Biochemist: The target is antibiotic biosynthesis monooxygenase from Alphaproteobacteria.

Target sequence: MYIAMNRFKVIKGMEAEFEEVWRNRPRNLHEMEGYVSFNLLKGATAEDHTLYSSHTVWQTQENFVAWTKSQQFRDSHKGAGDRKPMFLGHPNFEGFESVEGVG

Starting minibinder: MLEMAKDFFEDFLDMVKRKIDELSDKEIFERFDYAFEEIFNPILSEEERKKLKKKLRKKLKKFIKKLRQ

Structural biologist: All structures and mutation effects here are computed predictions, not measurements.

Biochemist: What do R31Y and A35D do together in the binder's second helix?

Structural biologist: Predicted binding is greatly reduced. In the parent sequence, R31 hydrogen-bonds to the backbone of target G81 and D82, and A35 rests against target A80. The mutant has no reliable placement on the target, and either mutation could be responsible.

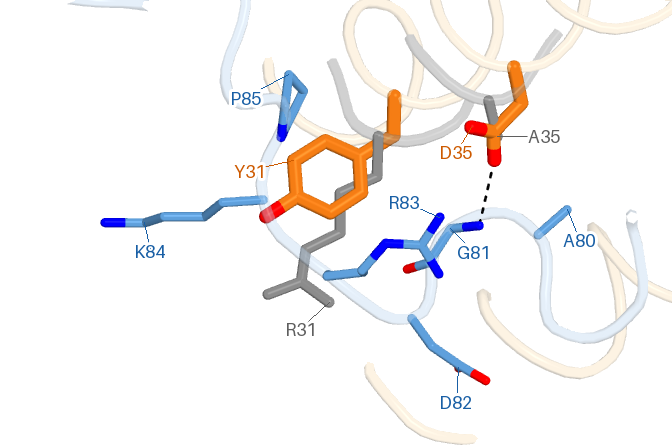
R31Y and A35D near target A80, G81 and D82, with old side chains gray, new ones orange and target residues blue. Here and below, any dashes link polar atoms that lie close in one sampled model; some don't hold up in repeat predictions, and the text doesn't count them.

Biochemist: And I43Y, further along that helix?

Structural biologist: It reduces predicted binding. Isoleucine sits against target T68 and F73; tyrosine keeps both and reaches target F64. Its larger, polar-tipped ring may fit this mostly hydrophobic patch less well.

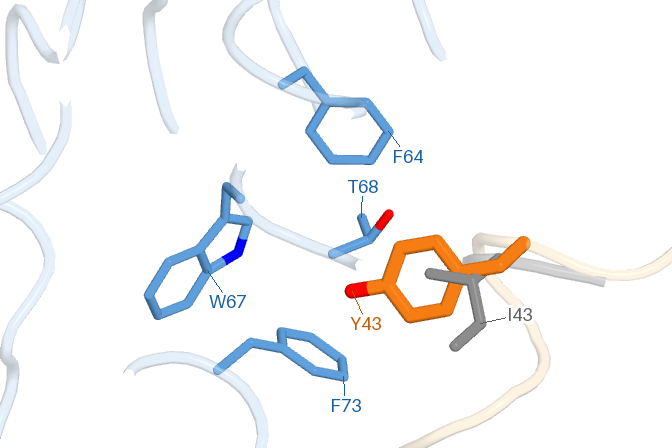
I43Y beside target F64, T68 and F73.

Biochemist: How does R31E fare?

Structural biologist: Predicted binding is sharply reduced, and the binder's position becomes uncertain. Glutamate cannot donate arginine's hydrogen bonds to the target backbone, and its negative charge probably repels target D82.

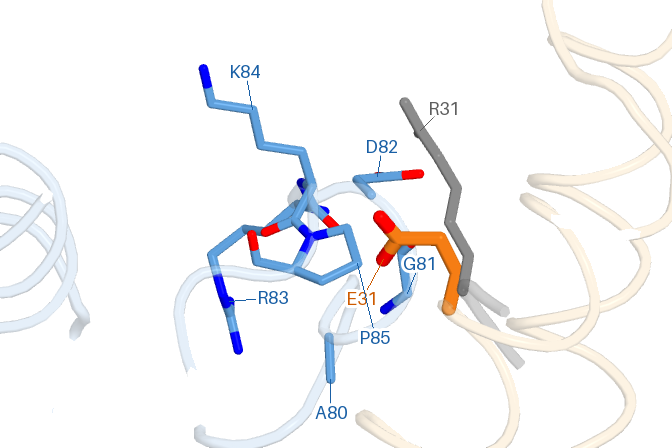
R31E near target G81 and D82.

Biochemist: What about Y34R with E37V?

Structural biologist: The pair reduces predicted binding. Y34 lies along target P85, M86 and F87, hydrogen-bonding to the M86 backbone. Arginine keeps only P85 and bonds to the target's G89 backbone instead. Position 37 still touches target H90, but binder N41 loses contacts with target P91 and F93. The mutations' effects cannot be separated.

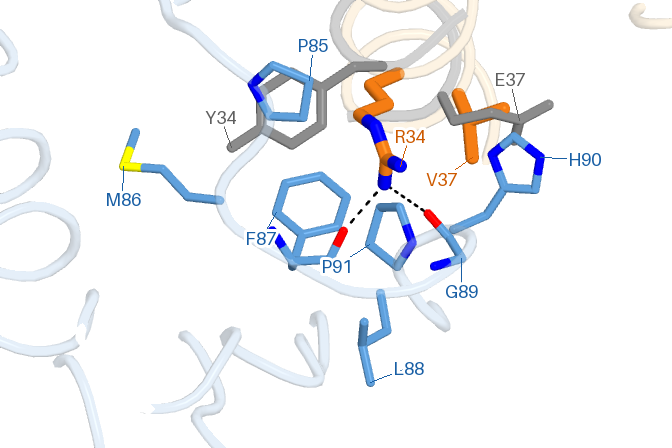
Y34R and E37V along the target's P85 to P91 loop.

Biochemist: What happens with D11V, in the first helix?

Structural biologist: Predicted binding is reduced. Aspartate hydrogen-bonds to the backbone of target G79, whereas valine makes no lasting contact, suggesting that this spot needs a polar group.

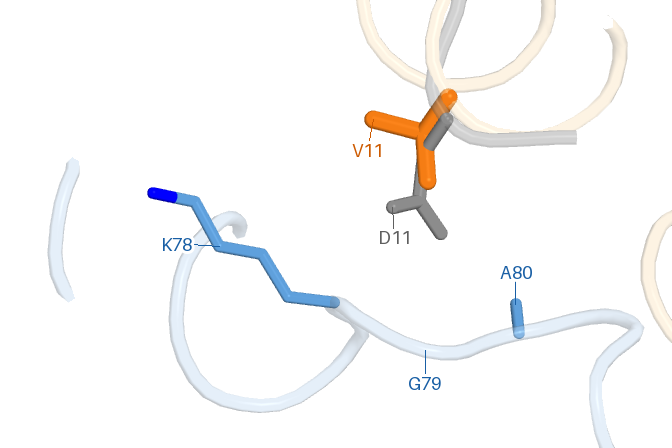
D11V near target K78, G79 and A80.

Biochemist: And Y34S?

Structural biologist: Predicted binding is improved, so this becomes the parent sequence. Serine gives up target M86 and F87 and keeps only P85, but binder R31 now leans on target R83, and binder E38 reaches target F8. Removing the ring may let the helix settle better.

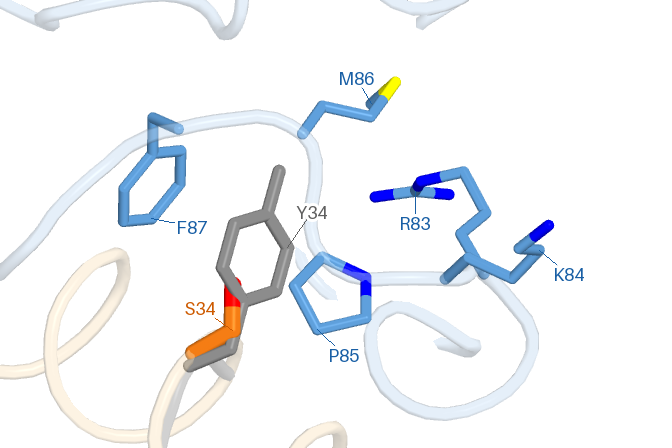
Y34S beside target P85, M86 and F87.

Biochemist: What comes of combining E3W and N41T?

Structural biologist: They improve predicted binding, and both join the parent sequence. Position 3 trades a salt bridge with target R74 for packing against target S70, Q71 and R74. Position 41 gives up backbone hydrogen bonds to target P91 and F93, and threonine rests against both. Binder M4 gains target K69, binder P42 gains target F73, and binder D11 switches from target G79 to a salt bridge with R74. This trial alone cannot divide the credit.

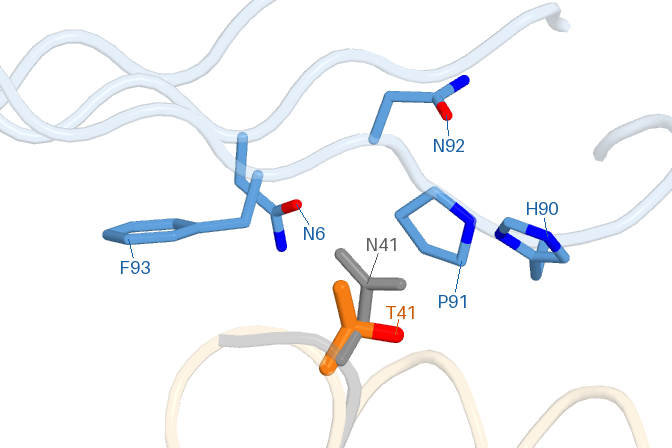
N41T beside target P91 and F93.

Biochemist: How about the neighbouring P42K?

Structural biologist: Predicted binding is greatly reduced. Proline nestles against target F73 and F93. Lysine keeps both and adds target W67, but burying its charge among aromatic rings is probably costly. Binder D11 also loses its salt bridge with target R74.

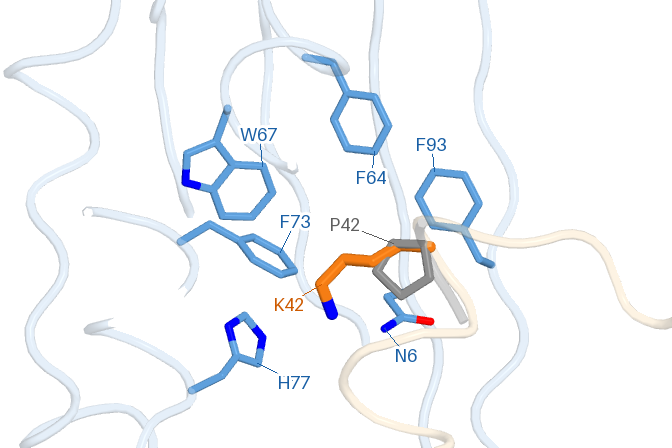
P42K among target W67, F73 and F93.

Biochemist: What does S34L do?

Structural biologist: It strongly reduces predicted binding. Leucine touches target P85 just as serine does, but binder R31 loses target R83, and binder W3 and D11 lose contacts with target Q71 and R74, respectively. Branched bulk may displace the helix, though size cannot be the whole story, since tyrosine is larger still.

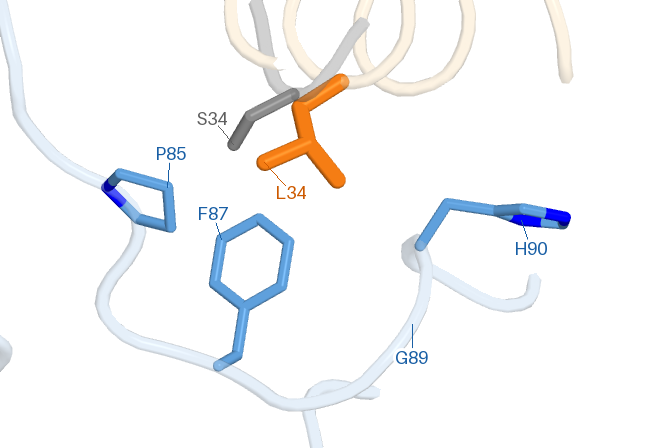
S34L near target P85 and F87.

Biochemist: And the reversion W3E?

Structural biologist: Predicted binding is essentially unchanged, and the parent sequence keeps W3. Glutamate touches only target R74, giving up S70 and Q71, and the gains at binder M4, D11 and P42 disappear. Those contacts seem dispensable, which points to N41T as the likelier source of the earlier improvement.

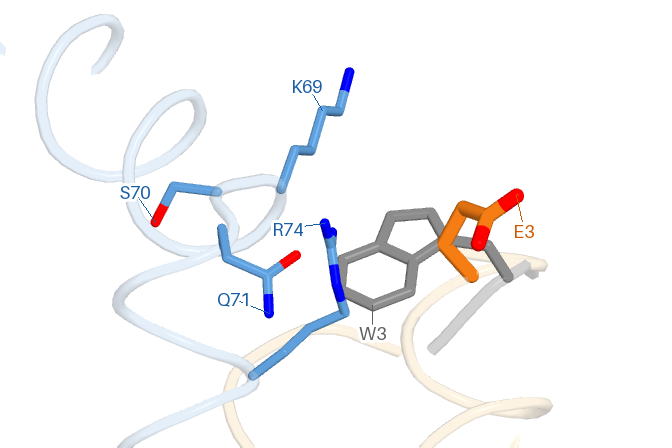
W3E beside target S70, Q71 and R74.

Biochemist: What about R31S?

Structural biologist: It leaves predicted binding about the same and is not kept. Arginine bonds to the target's D82 backbone and leans on R83; serine bonds to the R83 backbone instead. Binder K19 forms a salt bridge with target D82, perhaps compensating.

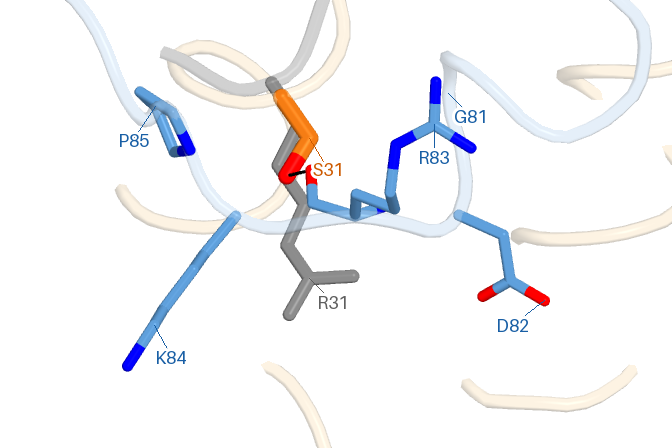
R31S near target D82 and R83.

Biochemist: How do F8I and S34A fare together?

Structural biologist: Predicted binding is reduced. Binder F8 only grazes target R74, while isoleucine rests against it. Alanine keeps serine's contact with target P85 but lacks the hydroxyl, and binder P42 loses target F73. The contacts single out neither mutation.

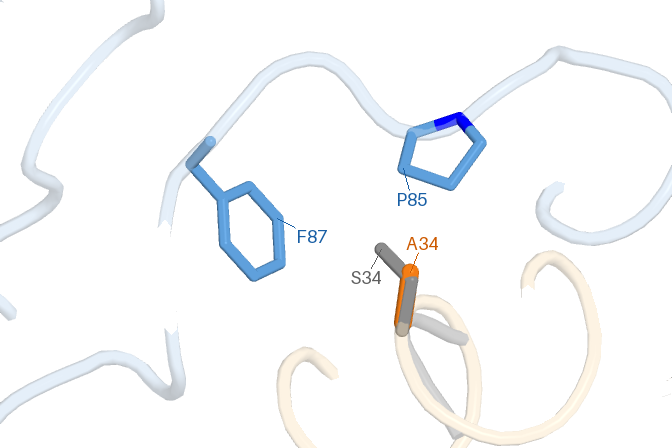
S34A near target P85 and F87.

Biochemist: And D7N with I43M?

Structural biologist: These reduce predicted binding. D7 forms salt bridges with target R74 and K78, while neutral asparagine merely touches R74. Methionine keeps isoleucine's contacts with target T68 and F73. The lost charge is a plausible cause, but I43M may contribute.

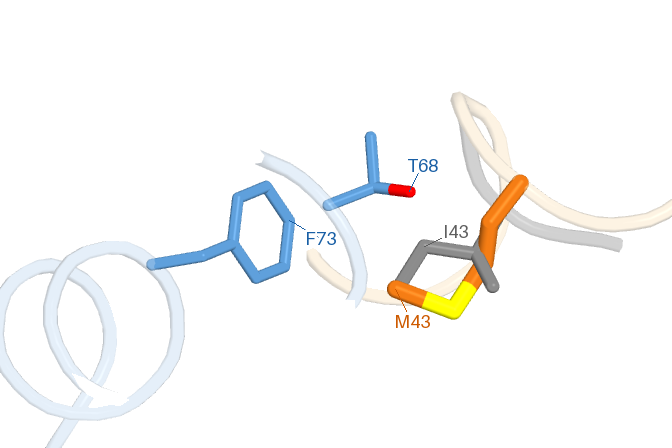
I43M beside target T68 and F73.

Biochemist: What is the effect of R18Q?

Structural biologist: Predicted binding is about unchanged, so R18 stays. Its salt bridge with target D82 disappears and glutamine finds no stable partner, but binder K19 and R31 both pair with D82, apparently covering the loss.

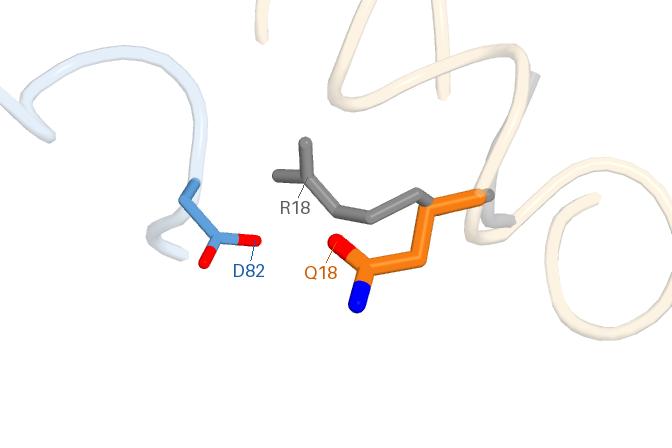
R18Q near target D82.

Biochemist: And K61R, in the third helix?

Structural biologist: It makes no appreciable difference to predicted binding and is not adopted. Neither side chain keeps contact with the target, and the charge is conserved.

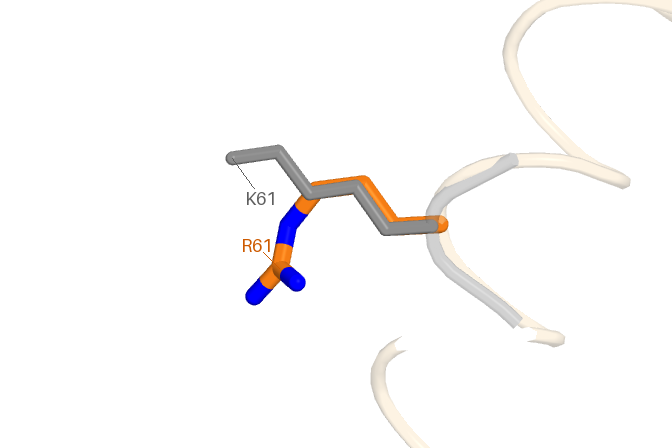
K61R, with no target residue close enough to draw.

Biochemist: What happens when R31Y is paired with E37I?

Structural biologist: Predicted binding is reduced. Tyrosine lies along target D82 through P85 but loses arginine's backbone hydrogen bond. Isoleucine adds target F87 and P91 to the H90 contact, while binder T41 loses target F93. The wider packing may not repay those losses, and neither mutation is isolated.

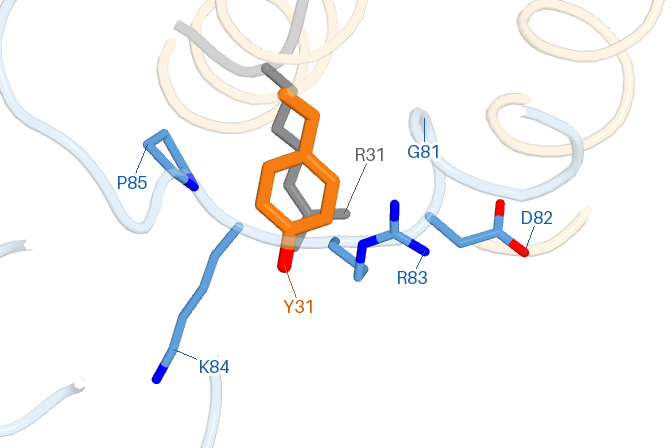
R31Y beside target D82, R83, K84 and P85.

Biochemist: How about A35M?

Structural biologist: It reduces predicted binding. Alanine touches target A80, and methionine extends to G81. Contacts shift elsewhere: binder F8 and I39 gain some, while binder M15 loses target G81 and binder P42 loses target F73. The longer side chain probably crowds this loop.

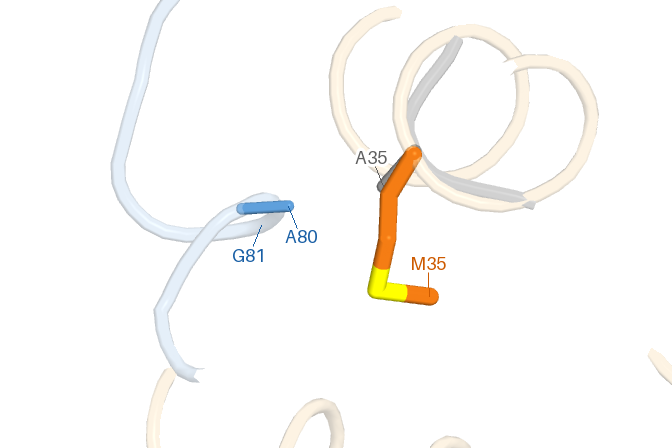
A35M against target A80 and G81.

Biochemist: And M15L?

Structural biologist: Predicted binding is effectively unchanged, and M15 stays. Both side chains lie against target G81 and D82, so a similarly sized hydrophobic group seems sufficient.

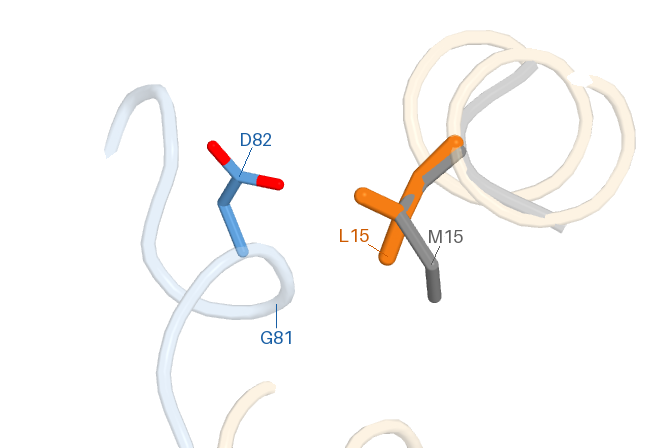
M15L beside target G81 and D82.

Biochemist: Which design is best overall?

Structural biologist: The one carrying E3W, Y34S and N41T. Its predicted binding is greatly improved over the start, and its interface is modelled with confidence.

Final sequence: MLWMAKDFFEDFLDMVKRKIDELSDKEIFERFDSAFEEIFTPILSEEERKKLKKKLRKKLKKFIKKLRQ

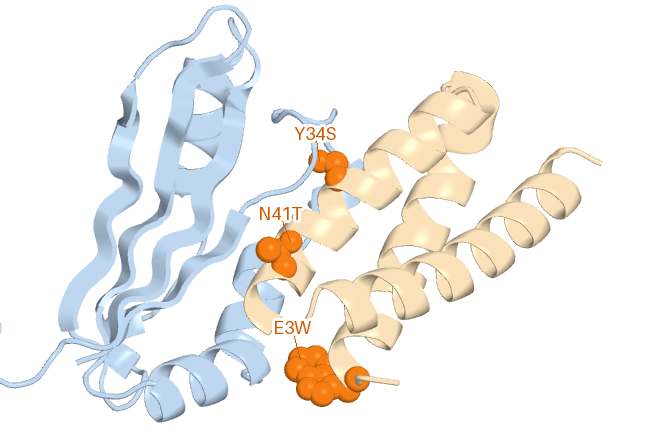
The final complex, with the target pale blue, the binder pale orange and side chains changed from the start as orange spheres.

Biochemist: What does this target want from a binder?

Structural biologist: The predictions favor compact side chains along the binder's second helix: serine at 34 against target P85, alanine at 35 against target A80, probably threonine at 41 against target P91 and F93, and proline and isoleucine at 42 and 43 around target F73. Binder E38 pairs with target R25 throughout, though it is never varied.

On the first helix, they favor aspartate at 11 and probably at 7, facing the target's basic R74 and K78. Binder positions 3, 15 and 18 tolerate the substitutions tried, and 31 accepts arginine or serine.

They disfavor a negative charge at binder position 31 near target D82, lysine at 42 among the target's aromatics, valine at 11, and bulkier residues at 34, 35 or 43. Extra contacts alone do not reliably improve predicted binding.